Mutational trials on a minibinder against a MoaF-like domain-containing protein

The target is a MoaF-like domain-containing protein from Actinomycetes.

Target sequence: MTGNGFAPPPQNDKIGGPSTTELAGTVIEYTYSTGNRYRMEFDPQTLTFHLLEGSAPPHTVTLPYRARLIRCELYLVTWIVKPGIHVTLLVDLAERLVHVSAMMPPNQWEFFDLGHISVVQLPEESHL

Starting binder sequence: QSPVEAFAEALEGYKDNPFLQEMAEFVRSDKEFVAKNLDKFIKIFEKEKKEGIKFDEESELVQEFRKLMMGYV

Predicted structure:
Amino acid sequence: MTGNGFAPPPQNDKIGGPSTTELAGTVIEYTYSTGNRYRMEFDPQTLTFHLLEGSAPPHTVTLPYRARLIRCELYLVTWIVKPGIHVTLLVDLAERLVHVSAMMPPNQWEFFDLGHISVVQLPEESHL
Amino acid sequence: QSPVEAFAEALEGYKDNPFLQEMAEFVRSDKEFVAKNLDKFIKIFEKEKKEGIKFDEESELVQEFRKLMMGYV
């Protein structure tokens, strides 16, 4: 493979294709149908999210994540909390929706839901 | 042995209960997060043990632990 203008597909050992950090500096707030409301703040290497309101006391966690740009303003975001928590989130900034599928302990139950984004803050452009 | 580790060990004593086995595994891997809520979990666990409650998806212990997991979603 030698083509200068050719971008080969990601290697098989990097599941999900090329990753991105372009969400860095983005903040969203969203609410699941359960009434649980979160704020999520993206950095290049980690995300921090806050359970603001819902079925449990306020909670803040910072975790490494992976993200892939699927199409304009649509991101696949994943993170893992060992053992047994795996979260996949589709962040649809254009439609202001999040789609979640999470597998969680105990007894590996699935949380599958749609959240509405109420707040979007995009990163500011740098000043020169 | 810390109180969180003692709690995990108590859960592990229920060898045929997949709910408690999985809870114990998480407790051992994230002791600090669980420790913040430990007294609540111990209180529920001891109460339900005394009442002879099955530890399944309907028990208060399992339901409260699932709520804690929502902090990661």

All structures and binding outcomes described here are computational predictions, and none has been measured.

Trial 1. The mutation F33Y is predicted to be advantageous and enters the parent sequence, the best design so far. Either ring, in binder helix 3, rests against target His59, and the added hydroxyl has no evident target partner. The benefit may be indirect, as binder Lys36 and Leu68 now reach target Pro57, and Lys36 hydrogen-bonds to the backbone of target Pro58.

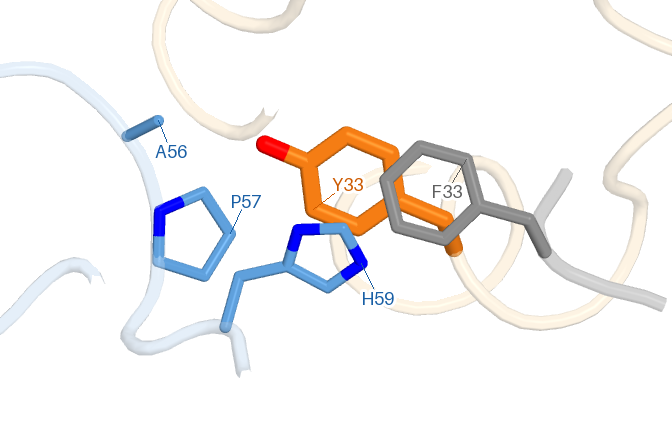
F33Y, with the old side chain in gray, the new one in orange, and target Ala56, Pro57 and His59 in blue. In every panel, a dashed line is a polar contact in that particular model; a bond that most other predictions lack is treated as absent in the text.

Trial 2. Together, R66M, M69W and Y72I in helix 4 are predicted to be severely damaging and are discarded. In the parent sequence, Arg66 engages target Pro106 and Trp109, Met69 lies against target Met104 and Pro105, and Tyr72 sits among target His59, Val61, Val81 and Ile85. The mutant cannot be placed reliably on the target, so its contacts offer no explanation.

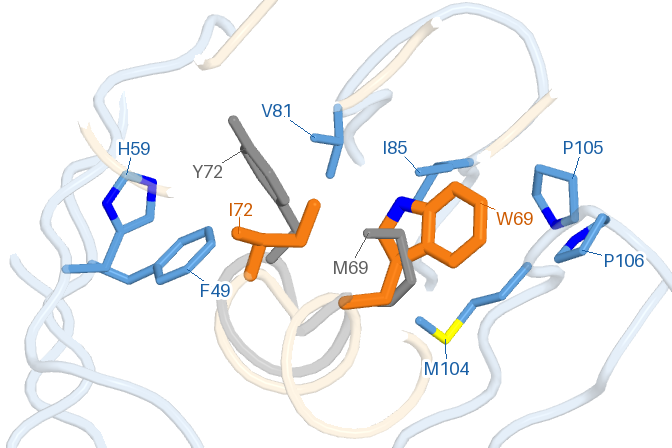
Y72I and M69W with target Phe49, His59, Val81, Ile85 and Met104 to Pro106.

Trial 3. The pair F19Y and N37M comes out ahead in the prediction, and both are kept. In binder helix 2, Tyr19 preserves the ring's packing against target Pro106 and Asn107 while adding a hydrogen bond to Asn107. In helix 3, Met37 meets target Pro57 as asparagine does, but offers that nonpolar ring a more hydrophobic partner. Either mutation could supply the gain.

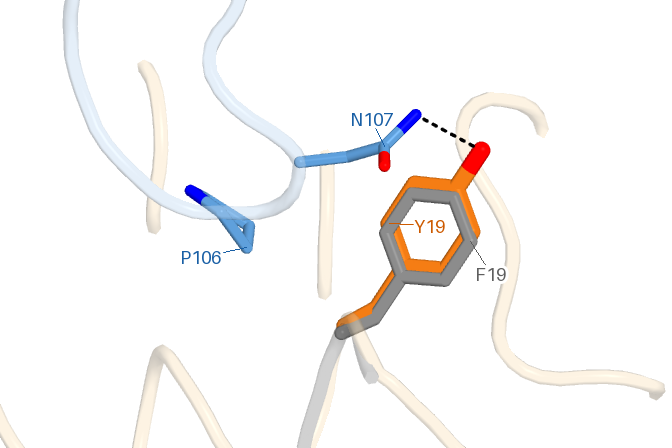
F19Y beside target Pro106 and Asn107.

Trial 4. Combining M23V and F26Y in helix 2 is predicted to destabilize the complex, and neither is retained. Binder Val23 still touches target Pro106. Binder Tyr26 keeps target Ile85, adds Lys82 and Pro105, and hydrogen-bonds to the Pro83 backbone. However, binder Glu25 and Ser29 leave Pro83, and binder Met69 leaves target Met104, so the new contacts may come at the expense of existing ones.

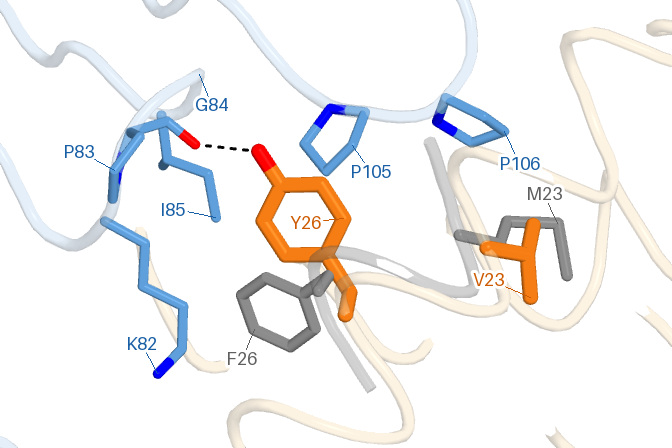
F26Y and M23V with target Lys82 to Ile85, Pro105 and Pro106.

Trial 5. The loop mutation E57D is predicted to be tolerated, with essentially no change, and is not adopted. Binder Glu57 has no persistent target contact, and the shorter aspartate, equal in charge, only grazes target Asn107. Binder Val62 gains contact with target Pro106, without evident benefit.

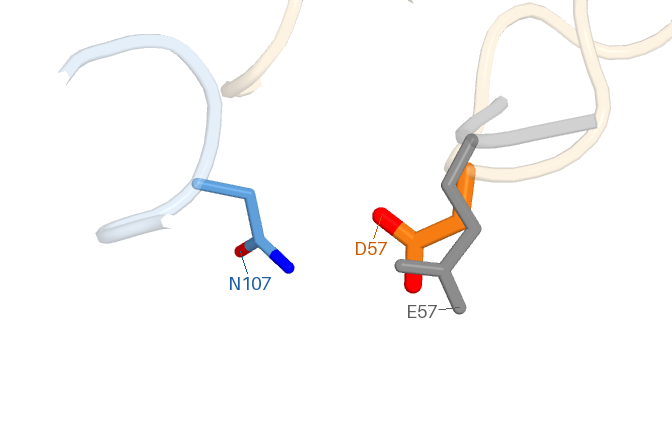
E57D near target Asn107.

Trial 6. With M37F, V62A and M69H, the design comes out far behind in the prediction, and the parent sequence stands. Binder Phe37 keeps target Pro57, and position 62 remains marginal at target Pro106. Binder His69 retains target Met104 and Pro105, adding Ile85 and a hydrogen bond to the Pro105 backbone. The cost may lie nearby, where binder Arg66 loses its hold on Pro106 and binder Tyr19 its hydrogen bond to target Asn107.

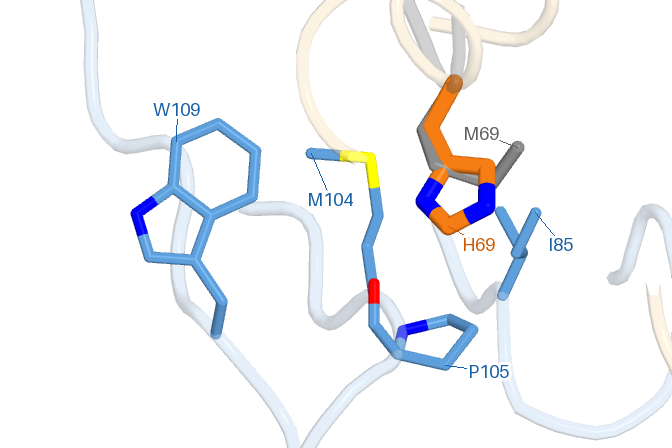
M69H with target Ile85, Met104, Pro105 and Trp109.

Trial 7. E22Y and L68W are jointly predicted to destabilize the complex greatly and are dropped. Binder Glu22 touches target Pro106 and hydrogen-bonds to the Asn107 backbone, whereas tyrosine bonds to the backbone of target Pro83 and spreads over Pro83, Pro105 and Pro106. Binder residue 68 moves from target Pro57 to Ala56. The bulky rings may displace the binder, since its Met23 loses packing, and its Arg66 a hydrogen bond, with Pro106.

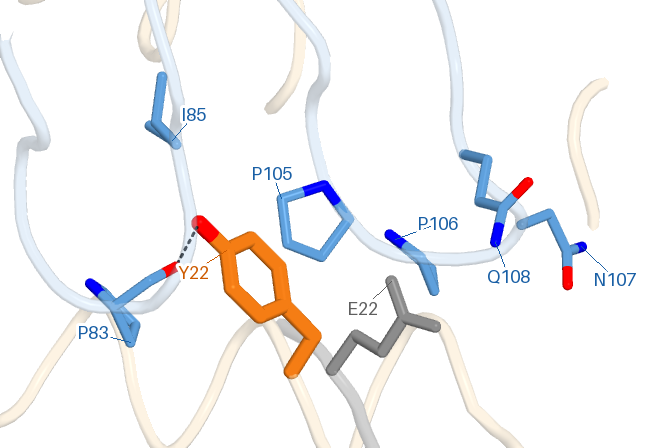
E22Y with target Pro83, Ile85 and Pro105 to Gln108.

Trial 8. The set M23L, D30Y and E57D is predicted to stabilize the complex and is carried forward. Binder loop residue Asp30 only brushes target His59, but tyrosine lies against target Val81 and Lys82 and hydrogen-bonds to the Lys82 backbone, a site suited to a ring with a polar tip. Binder Leu23 keeps target Pro106, and binder Asp57 now hydrogen-bonds to target Asn107. E57D alone is neutral in trial 5, so the gain probably involves one or both of the other mutations.

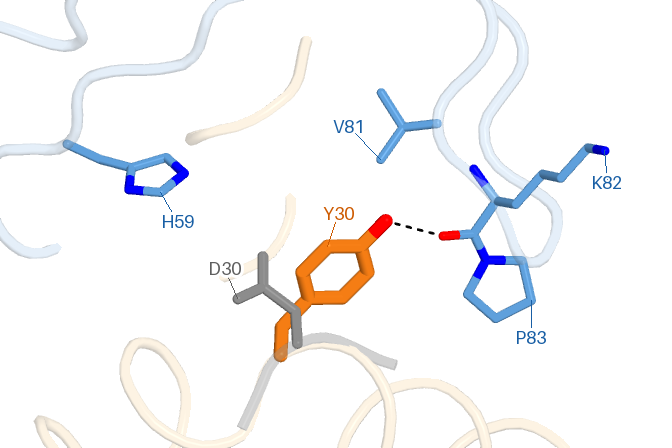
D30Y with target His59, Val81, Lys82 and Pro83.

Trial 9. The reversion M37N is predicted to be damaging, so methionine stays. Its packing against target Pro57 dwindles to a glancing contact with asparagine. Binder Arg66 also leaves target Met104, and binder Tyr72 loses its hydrogen bond to target His59. This single mutation shows that Met37 contributes in the present background, plausibly by covering the proline ring with a longer, nonpolar side chain.

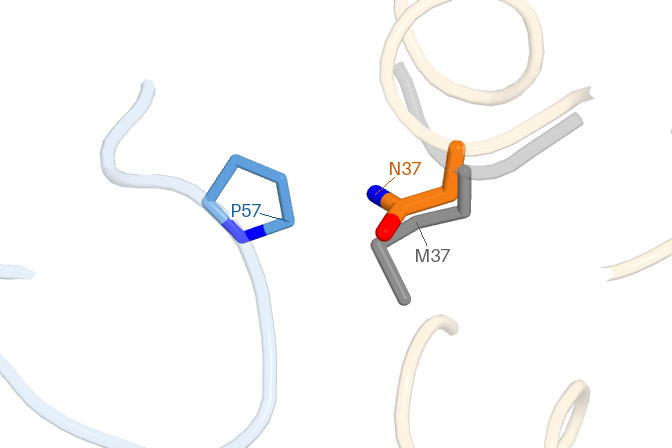
M37N beside target Pro57.

Trial 10. A design carrying R66M, M69V and Y72K comes out behind in the prediction and is set aside. Binder Met66 touches target Pro106 and Trp109 but cannot donate arginine's hydrogen bond to the Pro106 backbone. Binder Val69 keeps methionine's partners, target Ile85, Met104 and Pro105. Binder Lys72 gives up target Val61 and Ile85 and the hydrogen bonds to His59 and Trp79, suggesting that a charged, flexible chain suits this largely nonpolar site less well than a ring.

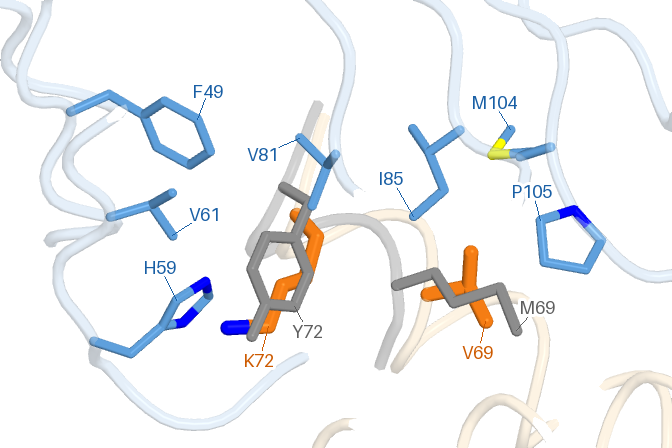
Y72K and M69V with target His59, Val61, Val81, Ile85, Met104 and Pro105.

Trial 11. S29Y with M69W is predicted to destabilize the complex, leaving the parent sequence unchanged. Binder Ser29 scarcely reaches target Pro83, while tyrosine rests on Lys82 and Pro83. Binder Trp69 retains target Ile85, Met104 and Pro105 and adds a hydrogen bond to the Pro105 backbone. These added contacts do not explain the decline.

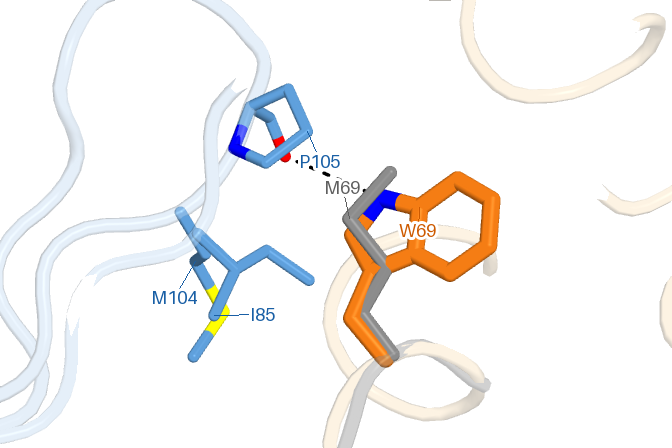
M69W with target Ile85, Met104 and Pro105.

Trial 12. The mutations E22K and R66H are predicted to be strongly damaging and are rejected. Binder Lys22 reverses the charge and stays on target Pro106, but loses the hydrogen bond to the Asn107 backbone. Binder His66 touches target Pro106 and Trp109, lacking arginine's contact with Met104 and its bond to the Pro106 backbone. Binder Tyr19 also loses its bond to Asn107, so weaker polar anchoring of this target loop is a likely cause.

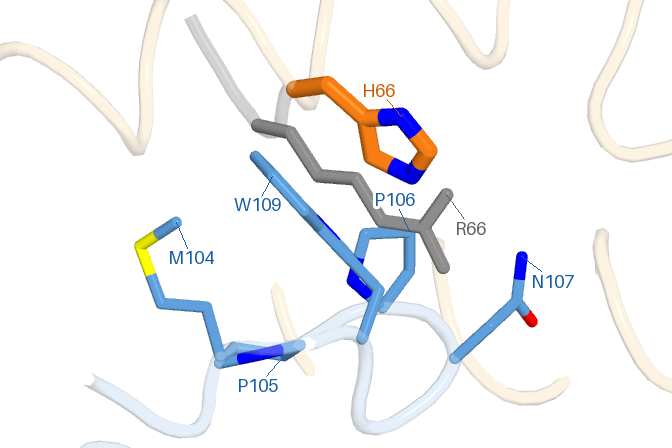
R66H with target Met104 to Asn107 and Trp109.

Trial 13. Pairing M37N with M70E puts the design far behind in the prediction, and neither is kept. Binder Asn37 has no lasting contact with target Pro57. In helix 4, Glu70 keeps target Phe111 and the main-chain hydrogen bond to target Tyr38, but loses methionine's packing against Tyr32 and Asn36. The decline exceeds that of M37N alone, suggesting that a carboxylate is poorly accommodated on this aromatic surface.

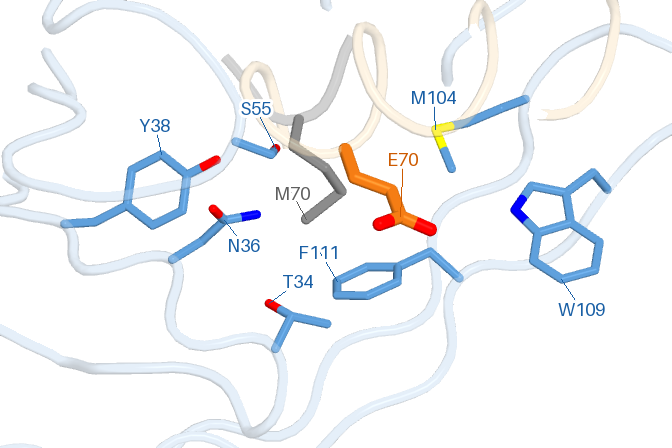
M70E with target Thr34, Asn36, Tyr38, Trp109 and Phe111.

Trial 14. M37G, M69I and M70R are predicted to destabilize the complex severely, and the parent sequence is retained. Binder Gly37 has no side chain to cover target Pro57, while binder Ile69 preserves methionine's partners. Binder Arg70 keeps target Phe111 and Tyr38 but exchanges Tyr32 and Asn36 for Thr34 and Trp109. As in trial 13, the loss of nonpolar packing at binder positions 37 and 70 may be responsible, though the effects cannot be separated.

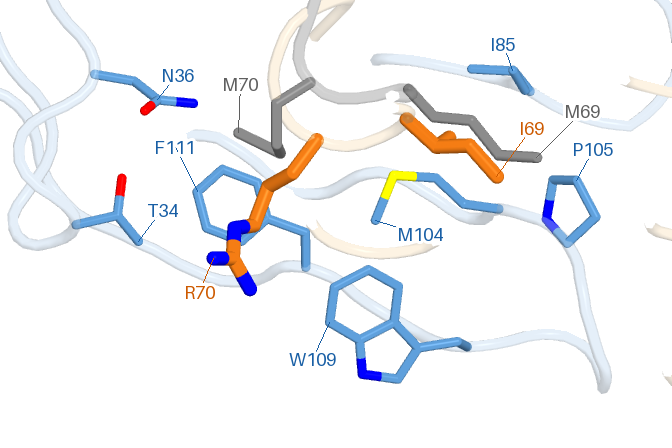
M70R and M69I with target Thr34, Asn36, Ile85, Met104, Pro105, Trp109 and Phe111.

Trial 15. The aromatic exchanges F26W, Y30F and Y72H are predicted to be tolerated but bring no clear gain and are not adopted. Binder Trp26 lies against target Pro83 and Pro105, where phenylalanine makes only faint target contact. Binder Phe30 keeps target Val81 and Lys82 without tyrosine's hydrogen bond. Binder His72 packs less widely but remains hydrogen-bonded to target His59 and Trp79. Gains and losses may cancel.

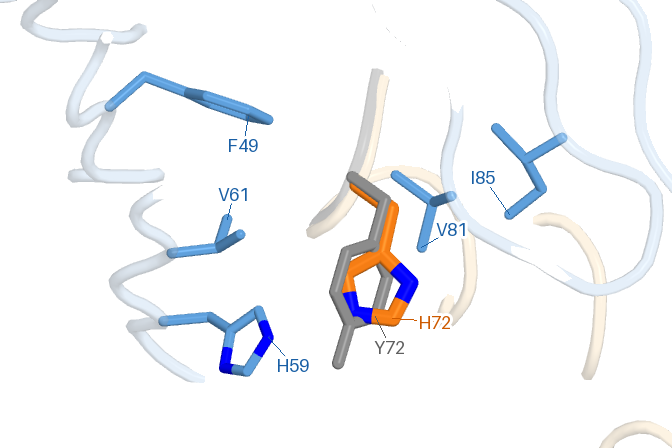
Y72H with target Phe49, His59, Val61, Val81 and Ile85.

Trial 16. Introducing L23M and R66K is predicted to be damaging, and both are discarded. Binder residue 23 touches target Pro106 either way. Binder Lys66 keeps the positive charge and target Trp109, but loses Met104 and the hydrogen bond to the Pro106 backbone. Arginine's reach and guanidinium group may therefore matter beyond charge, although the reversion at position 23 could also contribute.

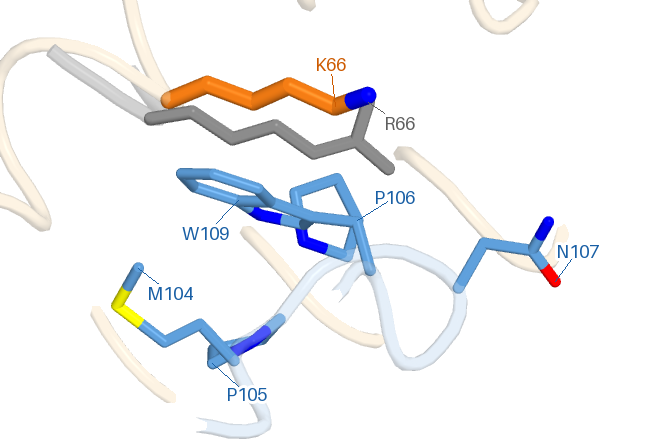
R66K with target Met104 to Asn107 and Trp109.

Trial 17. The combination Y19L, Y33L and V62L comes out far behind in the prediction and is not retained. Binder Leu19 still touches target Asn107 but loses the hydrogen bond and the packing against Pro106. Binder Leu33 hardly reaches target His59, and binder residue 62 shifts from Pro106 to Asn107. Binder Tyr30 also leaves target Val81 and Lys82, suggesting that the whole binder sits differently.

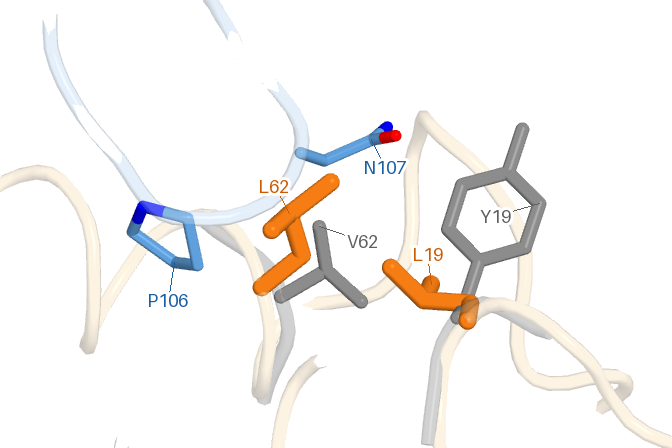
Y19L and V62L with target Pro106 and Asn107, the old binder superimposed on the new pose.

The best design carries F19Y, M23L, D30Y, F33Y, N37M and E57D, and it comes out far ahead of the starting binder in the prediction.

Final binder sequence: QSPVEAFAEALEGYKDNPYLQELAEFVRSYKEYVAKMLDKFIKIFEKEKKEGIKFDDESELVQEFRKLMMGYV

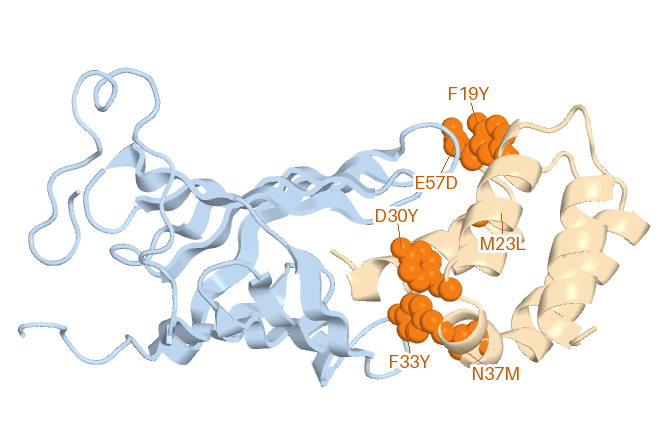
The final complex, with the target in pale blue, the binder in pale orange, and side chains that differ from the start as orange spheres.

Against target Met104 to Trp109, the predictions favor nonpolar packing combined with hydrogen bonds. On the binder, this means Tyr19, Glu22 and Asp57 as polar partners for target Asn107, Leu23 and Val62 against target Pro106, and Arg66 reaching the Pro106 backbone. Along the target's strands, they favor flexible, hydrophobic methionines at binder positions 69 and 70 and a hydrogen-bonding ring at 72, with the binder's C-terminal main chain bonded to target Tyr32, Tyr38 and Trp79. They also favor a ring at binder position 30 for target Val81 and Lys82, tyrosine at 33 for target His59, and methionine at 37 for target Pro57.

The predictions disfavor designs that replace binder Arg66 or Glu22, put a charge at 70 or 72, shorten 37, or trade the rings at 19 and 33 for leucine. Added bulk at 29, 68 or 69 brings no predicted benefit in the combinations tried, even where it adds contacts. Only the preferences at 33 and 37 rest on single mutations; the others are inferred from combined mutations and modelled contacts.